A surface that mixes charged side chains, hydrophobic groups and exposed backbone poses a chemical problem: a binder has to cover the greasy parts while finding partners for the polar groups it buries. Here that surface belongs to a cyclophilin-like domain-containing protein from Microbacterium, and the binder is a nanobody. All structures and all gains or losses in binding are computed, and none has been checked by experiment.

Target: MVTLMLDSGHLEIVLSGAEKALAFRKRNVTLDRAAISRVQLTDDPWTWLRGVRSPGTFIPATLAIGTWRYAGGKDFAVIRKNRPGVVIDLEGDAEFQRLVLGTRHGEALVRALRVDAGDDPTDVVELASS

Starting nanobody: EVQVVESGGGLVQPGGSLRLSCAASGFSSSYEINSYGWYRQAPGNQHERVAIINIGGKTDYPDSVKGRFTISRDNAKNTGYLQMNSLKSEDTAVYYCATELISSSYTLYKYWGQGTQVTVSS

This is the structural model for those sequences.
């Protein structure tokens, strides 16, 4: 399960070494907080995938991790089995137009986006519990 | 229908001041305004955020306007304000307000106004 770290300017999707390998990425995914245009909870993250895997790992019904490309841009996905998730839409010059993240902490993310996050990156679960 | 409407733009001489307003309406009381942000775009340039204020009152500004611009909010009126002082020709742009709304169902939405022109010229 990915860890979500929030500070006053950025949301970071922290990938394990194995997740980075499966996503064909060397670094975590970092979003400009100001570029976030929509955050939605979903019971079925799989329905939000669009385009084709390029690059990443796809195992039907089990795992989707990496980049999905389509005519309008690209999305990033981390989806595992039947986990619920969160869909994050981005605007502007963002690397990805959408993130589809399998997590039980979607509510915690939205609650953390309300809280006055400090300059130090903090887990959204910890921010939401205060 | 959610609406975000800017006002207060105009023509002003260098060194002058303007106060922009951003009025948000058209949503039920189950929503709250999480933030107001002011952005500007001059011809040939990308959008630049010039101010943001969150629900707790914390503000942030880029160096280009820090000390000259002040953002504030009036929660009773669902209105954000941008006080712009010591204006320079470089501040000439269309200024846009963006608001973030959070619903009771934990969905965050961002809405943009239509923009208001600010022109700083002798």
């Amino acid at each position: 399960m990915v860890t979500l770290m929030l500070d006053s300017g950025h949301l970071e999707i922290v990938l394990s070494g194995a997740e980075k390998a499966l996503a064909f990425r060397k670094r975590n995914v970092t979003l400009d907080r100001a570029a976030i245009s929509r955050v939605q909870l979903t019971d079925d993250p799989w329905t939000w995938l669009r385009g084709v895997r390029s690059p990443g790992t796809f195992i039907p019904a089990t795992l989707a991790i990496g980049t999905w490309r389509y005519a309008g841009g690209k999305d990033f996905a981390v989806i595992r089995k039947n986990r619920p998730g969160v869909v994050i839409d981005l605007e502007g010059d963002a690397e990805f137009q959408r993130l589809v993240l399998g997590t039980r902490h979607g509510e915690a993310l939205v609650r953390a986006l309300r809280v006055d996050a400090g300059d130090d990156p903090t887990d959204v679960v910890e921010l939401a519990s205060s | 229908e959610v609406q975000v409407v800017e006002s207060g733009g105009g023509l002003v001489q260098p060194g002058g001041s303007l106060r922009l307003s951003c009025a948000a309406s058209g949503f039920s009381s189950s929503y709250e305004i999480n933030s107001y942000g002011w952005y500007r775009q001059a011809p040939g340039n990308q959008h630049e955020r010039v101010a943001i204020i969150n629900i707790g009152g914390k503000t942030d500004y880029p160096d280009s306007v820090k000390g000259r611009f002040t953002i504030s909010r009036d929660n009773a009126k669902n209105t954000g304000y941008l006080q712009m002082n010591s204006l320079k020709s470089e501040d000439t742009a269309v200024y846009y307000c963006a608001t973030e709304l959070i619903s009771s169902s934990y969905t965050l939405y961002k809405y943009w106004g239509q923009g208001t022109q600010v022109t700083v010229s002798s």

Numbering is sequential along each chain and follows no antibody scheme. Target residues are always labelled as such, and all others belong to the nanobody.

At the start, CDR3 supplies most of the interface. Leu108 and Lys110 pair backbone to backbone with a target strand, while Ile102 and Tyr106 rest against a helix. Salt bridges join Glu32 to target Arg114, Glu100 to target Arg33, and Lys110 to target Glu91. Each trial mutates the best design so far, called the incumbent, and is compared with it.

## Trial 1: positions 55 and 107

With glutamate in place of Ile55 and isoleucine in place of Thr107, the design ranks far worse. In the incumbent, Ile55 of CDR2 lies against target Arg114, and Thr107 against target Gln40. An acid near an arginine might seem attractive, but the variant has no reliable bound structure to show a salt bridge, and either mutation could be responsible.

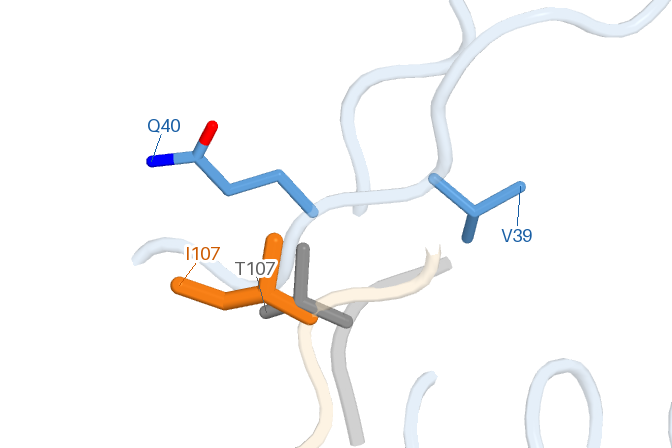
Isoleucine (orange) in place of Thr107 (gray), with target Val39 and Gln40 in blue. Dashes in these pictures mark polar contacts in a single prediction; the description keeps to bonds found in a majority of the models.

## Trial 2: position 100

Glutamine in place of Glu100 raises computed binding, and this design becomes the incumbent. The salt bridge to target Arg33 gives way to hydrogen bonds with the backbone of target Arg33 and Ile36. An amide can donate hydrogen bonds where a carboxylate only accepts them, which may suit this stretch of backbone.

Elsewhere, framework Arg49 gains a salt bridge to target Asp32, Ile52 meets target Ala34, and Lys58 meets target Ser8, while Leu108 loses touch with target Leu113. Some of the benefit may come from this wider settling.

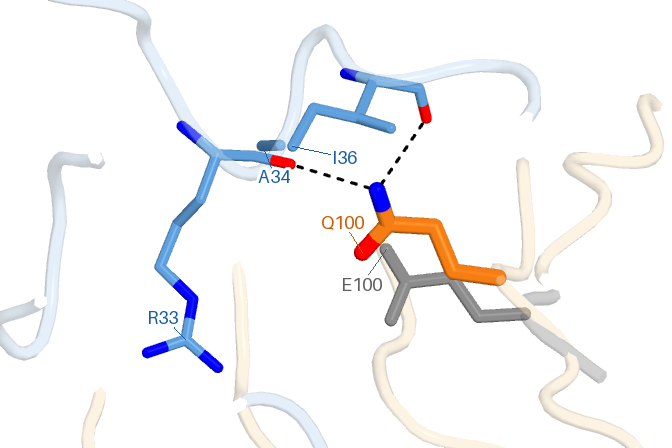
Glutamine in place of Glu100, beside target Arg33, Ala34 and Ile36.

## Trial 3: positions 56 and 108

Isoleucine in place of Gly56, together with methionine in place of Leu108, underperforms by a wide margin in silico. Gly56 only grazes target Asp116, whereas Leu108 nestles against target Ile36 and Val39. The variant cannot be placed with confidence, so crowding at 56 and a poorer fit for flexible methionine both remain conjectures.

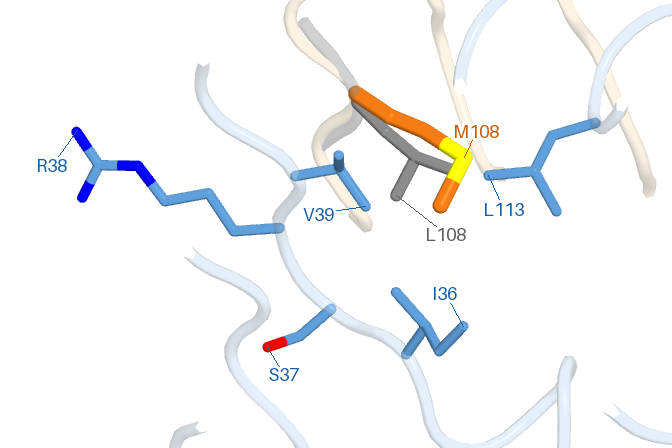
Methionine in place of Leu108, near target Ile36, Val39 and Leu113.

## Trial 4: positions 102 and 106

Computed binding drops steeply with leucine in place of Ile102 and tryptophan in place of Tyr106. Ile102 fits against target Val110, Leu113 and Arg114. Tyr106 spans target Leu41, Glu107, Val110 and Arg111, hydrogen bonding to the last. Both mutations preserve chemical class, yet no dependable complex emerges, suggesting that shape matters at one or both positions.

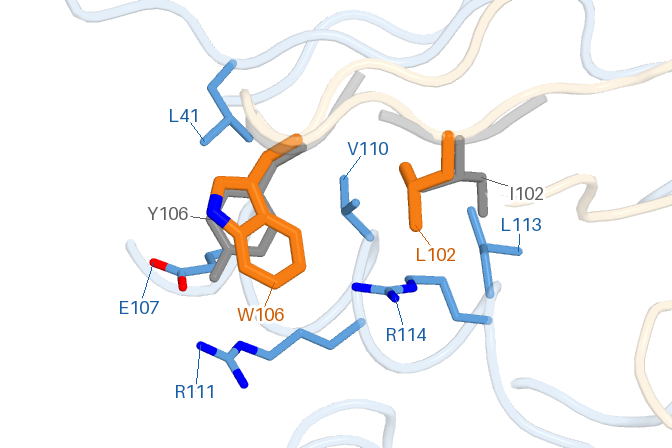
Leucine in place of Ile102 and tryptophan in place of Tyr106, near target Val110, Arg111 and Arg114.

## Trial 5: positions 56 and 100

A design with asparagine in place of Gly56 and tyrosine in place of Gln100 ranks much worse, and its binding geometry is uncertain. A rigid ring would probably struggle to reproduce glutamine's bonds to the backbone of target Arg33 and Ile36, although adding a side chain near target Asp116 could also be costly.

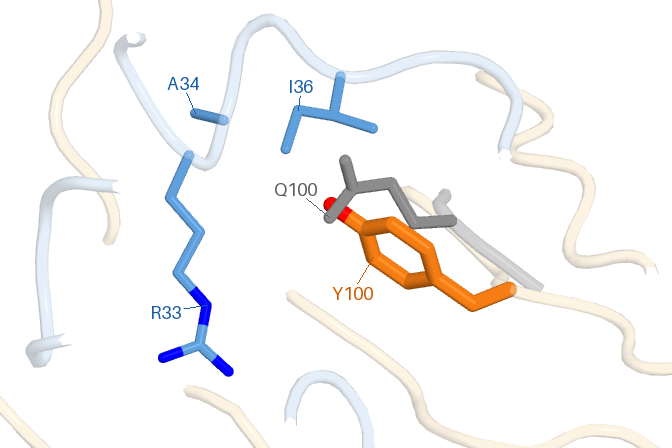
Tyrosine in place of Gln100, with target Arg33, Ala34 and Ile36.

## Trial 6: positions 109 and 110

Phenylalanine in place of Tyr109 and histidine in place of Lys110 send computed binding sharply down. Tyr109 leans on target Arg38. Lys110 forms a salt bridge with target Glu91 and hydrogen bonds to the backbone of target Ala34 and Ser37. Histidine, shorter and mostly neutral, is the likelier culprit, but there is no trustworthy model of the new contacts.

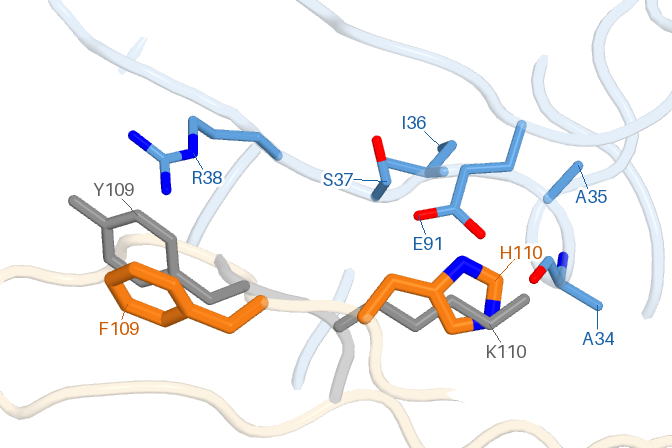
Phenylalanine in place of Tyr109 and histidine in place of Lys110, near target Ser37, Arg38 and Glu91.

## Trial 7: positions 55 and 102

The variant with tyrosine in place of Ile55 and serine in place of Ile102 ranks far below the incumbent. Both isoleucines touch target Arg114, and Ile102 also covers target Val110 and Leu113. Small, polar serine would plausibly leave that patch uncovered, though the bound arrangement is unresolved and the tyrosine may contribute.

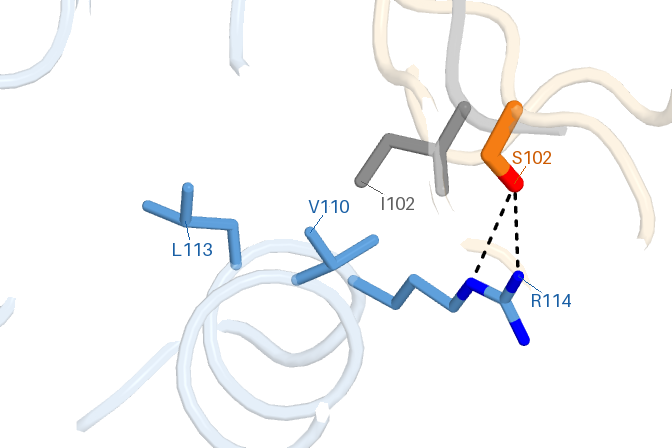
Serine in place of Ile102, facing target Val110, Leu113 and Arg114.

## Trial 8: positions 55 and 100

Arginine in place of Ile55, combined with lysine in place of Gln100, greatly underperforms in silico. Lys100 keeps the hydrogen bonds to the backbone of target Arg33 and Ile36. Arg55 still lies against target Arg114, but now brings two positive charges together.

Packing shifts too: Ile52, Ile102 and Leu108 lose contact with target Ala34, Leu113 and Ile36, respectively, while Asn34 reaches target Arg114 and Leu108 reaches target Leu113. Repulsion at 55 is a reasonable explanation, although lysine also adds positive charge near target Arg33.

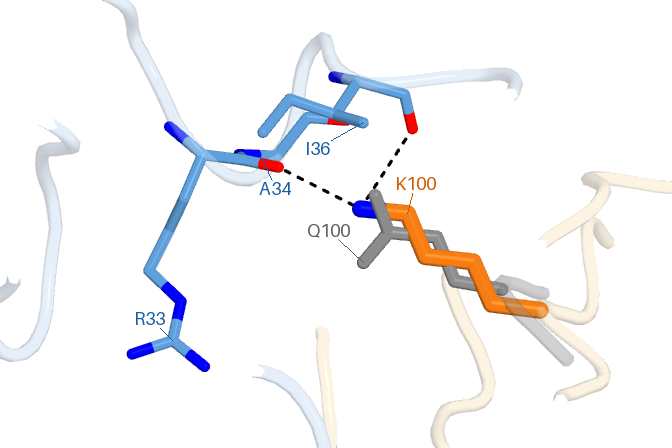
Lysine in place of Gln100, beside target Arg33, Ala34 and Ile36.

## Trial 9: positions 109 and 110

With tryptophan in place of Tyr109 and isoleucine in place of Lys110, computed binding falls a long way. No convincing complex is predicted. Isoleucine cannot replace lysine's salt bridge to target Glu91, and the effect of a larger ring beside target Arg38 cannot be separated from that loss.

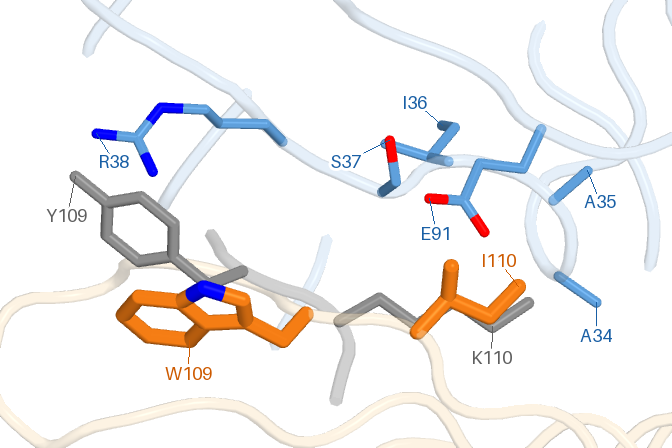
Tryptophan in place of Tyr109 and isoleucine in place of Lys110, near target Ser37, Arg38 and Glu91.

## Trial 10: positions 55 and 110

Asparagine in place of Ile55 and aspartate in place of Lys110 give a much worse ranking. The first removes hydrophobic surface from beside target Arg114, and the second reverses the charge facing target Glu91. Either could explain why the nanobody has no well-defined position on the target.

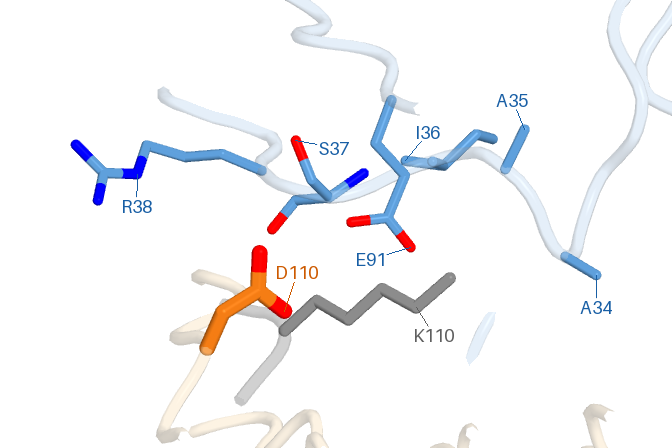
Aspartate in place of Lys110, with target Ala34, Ser37 and Glu91.

## Trial 11: position 110

Arginine in place of Lys110, with no other mutation, ranks far worse. The charge is retained, yet the complex cannot be modelled reliably. Lysine's compact ammonium group may fit between target Glu91 and the backbone of target Ala34 in a way that a broad, flat guanidinium cannot. Losing lysine could therefore be enough to explain the earlier pairs involving this position.

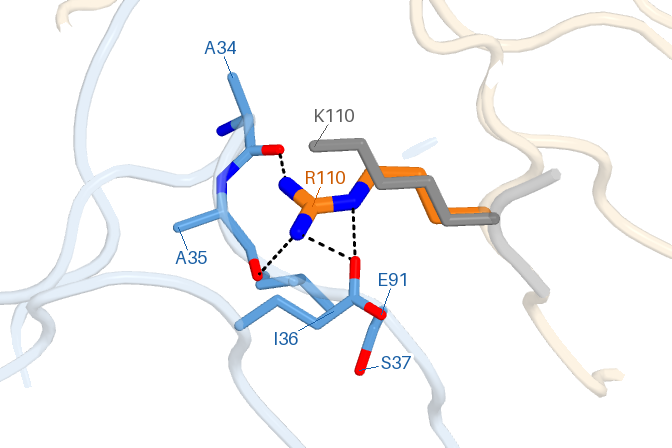
Arginine in place of Lys110, with target Ala34, Ser37 and Glu91.

## Trial 12: position 106

Computed binding goes down with glutamate in place of Tyr106. Glutamate keeps only the contact with target Val110, giving up target Leu41, Glu107 and Arg111, and forms no salt bridge. Nearby, the Ser103 backbone gains a hydrogen bond to target Arg114, Tyr109 gains one to target Arg38, and Thr107 meets target Gln40. These additions apparently do not repay the loss of the ring's broad coverage.

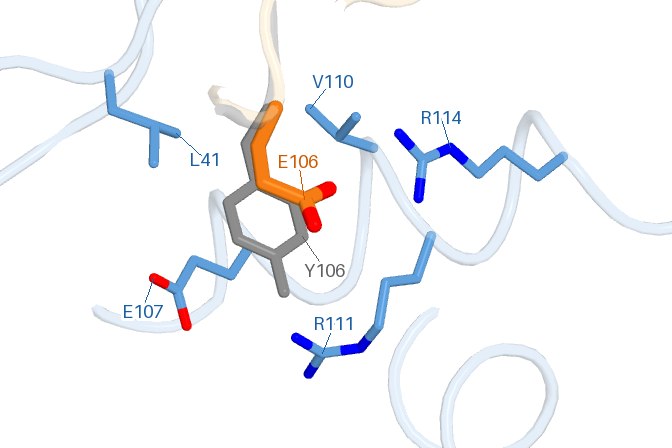
Glutamate in place of Tyr106, among target Leu41, Glu107, Val110 and Arg111.

## Trial 13: positions 100 and 110

Leucine in place of Gln100, paired with glutamate in place of Lys110, underperforms severely in silico. The new contacts are uncertain, but chemistry suggests a cost for each. Leucine's side chain cannot hydrogen bond to the target backbone, and glutamate would be expected to repel target Glu91.

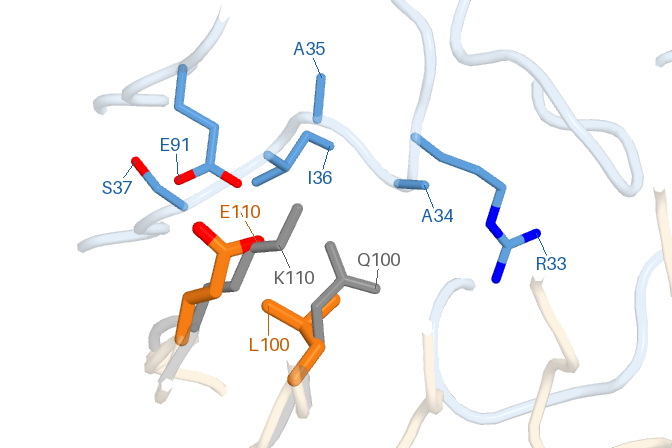
Leucine in place of Gln100 and glutamate in place of Lys110, overlaid on the incumbent's pose near target Arg33, Ile36 and Glu91.

## Trial 14: positions 33 and 109

With valine in place of Ile33 and glutamate in place of Tyr109, the design ranks better, and both mutations are carried forward. Where tyrosine simply rests against target Arg38, glutamate forms a salt bridge with it. Position 33, in CDR1, makes no consistent target contact before or after. The new charge pair is thus the likelier source of the gain, though an indirect effect of valine remains possible.

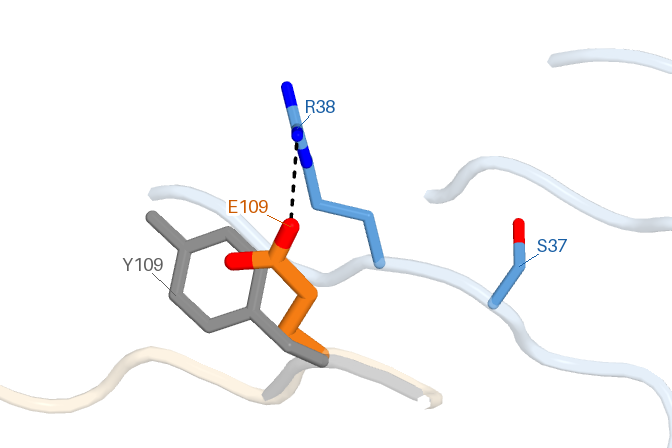
Glutamate in place of Tyr109, beside target Ser37 and Arg38.

## Trial 15: position 56

Tyrosine in place of Gly56 lowers computed binding drastically. Glycine only brushes target Asp116, whereas the ring settles against target Val115, and Leu108 gains contact with target Leu113. However, Asn54 and Gln100 lose hydrogen bonds to the backbone of target Ser8 and Arg33, respectively, and Ile102 parts from target Leu113. The added bulk seems to win a local contact by unsettling the wider interface.

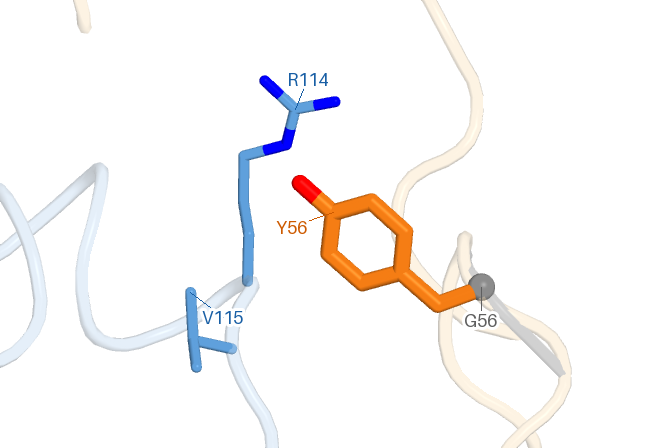
Tyrosine in place of Gly56 near target Arg114 and Val115, with the incumbent overlaid on the new pose.

## Trial 16: positions 56 and 108

A variant carrying phenylalanine in place of Gly56 and asparagine in place of Leu108 ranks much worse and yields no credible bound structure. The ring may disturb CDR2 as tyrosine appears to, while polar asparagine is probably a poor substitute for leucine against target Ile36 and Val39.

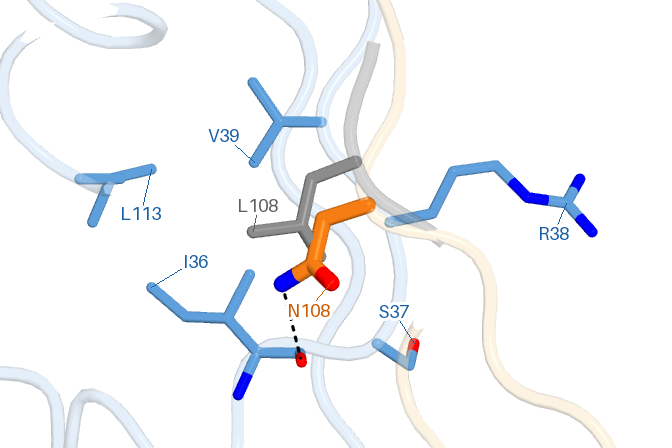
Asparagine in place of Leu108, near target Ile36, Val39 and Leu113.

## Trial 17: positions 31 and 107

Tryptophan in place of Tyr31, with isoleucine in place of Thr107, outperforms the incumbent in silico, and both mutations are kept. Neither ring at 31 touches the target consistently, and either side chain at 107 only skims target Val39 and Val110. Asn54 even loses its hydrogen bond to the backbone of target Ser8, so the contacts do not explain the gain. Since Ile107 is tolerated here, glutamate at 55 becomes the stronger suspect in the first trial.

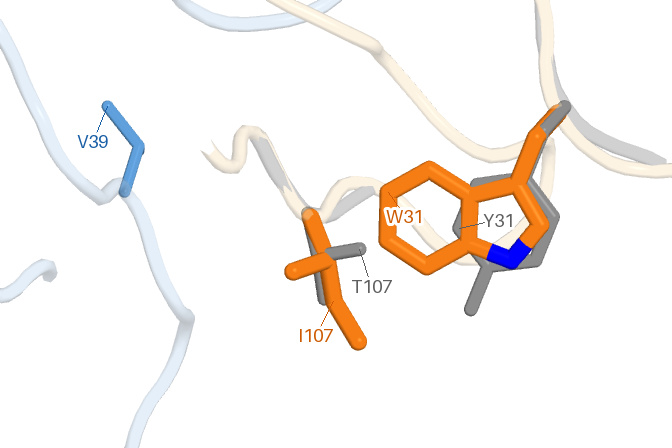
Tryptophan in place of Tyr31 and isoleucine in place of Thr107, with target Val39.

## Trial 18: position 102

Computed binding plunges with glutamate in place of Ile102. Isoleucine covers target Val110, Leu113 and Arg114, whereas the variant has no reliable placement. Despite the neighbouring arginine, this patch appears to need a hydrophobic partner, perhaps because stripping water from a carboxylate costs more than a salt bridge could return.

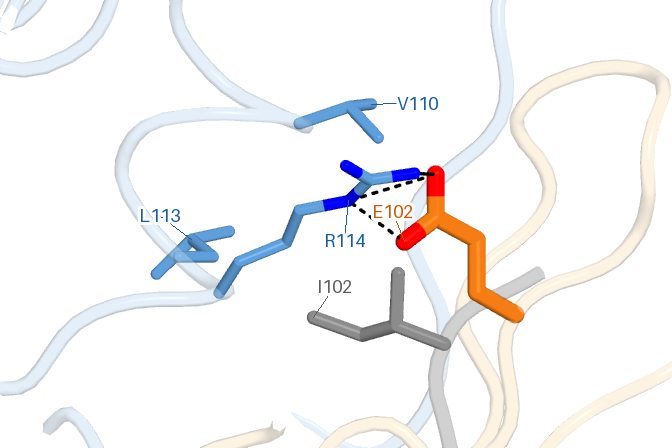
Glutamate in place of Ile102, facing target Val110, Leu113 and Arg114.

## What the predictions favor

The best design comes from trial 17 and ranks far better than the start. It carries Trp31, Val33, Gln100, Ile107 and Glu109.

Final nanobody: EVQVVESGGGLVQPGGSLRLSCAASGFSSSWEVNSYGWYRQAPGNQHERVAIINIGGKTDYPDSVKGRFTISRDNAKNTGYLQMNSLKSEDTAVYYCATQLISSSYILEKYWGQGTQVTVSS

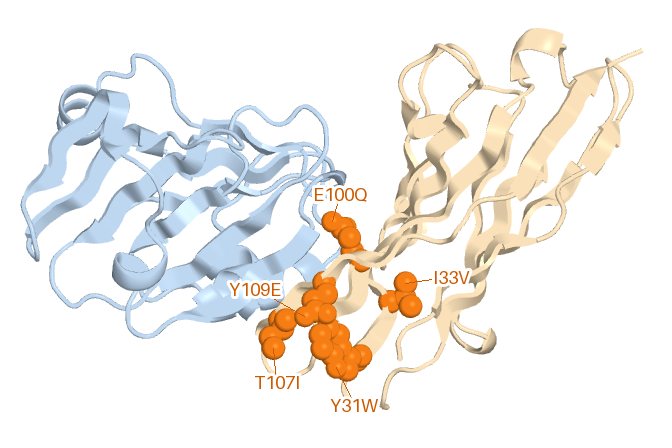
The final complex, with the target pale blue, the nanobody pale orange and the mutated side chains as orange spheres.

The predictions favor a CDR3 that pairs with the target strand through the backbones of Leu108 and Lys110 and covers the neighbouring hydrophobic surface. That means isoleucine at 102 and tyrosine at 106 around target Val110, and probably leucine at 108 against target Ile36 and Val39, although 108 is only ever mutated alongside another position.

Around this core, the polar preferences are specific. Position 110 favors lysine opposite target Glu91, with even arginine ranking far worse. Position 100 favors glutamine bonded to the target backbone over glutamate in a salt bridge. Glutamate at 109 appears to suit target Arg38, though its benefit is not separated from that of Val33. Trp31 and Ile107 help as a pair, for unclear reasons.

In CDR2, the predictions favor keeping glycine at 56 and, less certainly, isoleucine at 55 against target Arg114. They argue against bulk at 56, a charged or polar side chain at 102, loss of the ring at 106, and replacement of Lys110.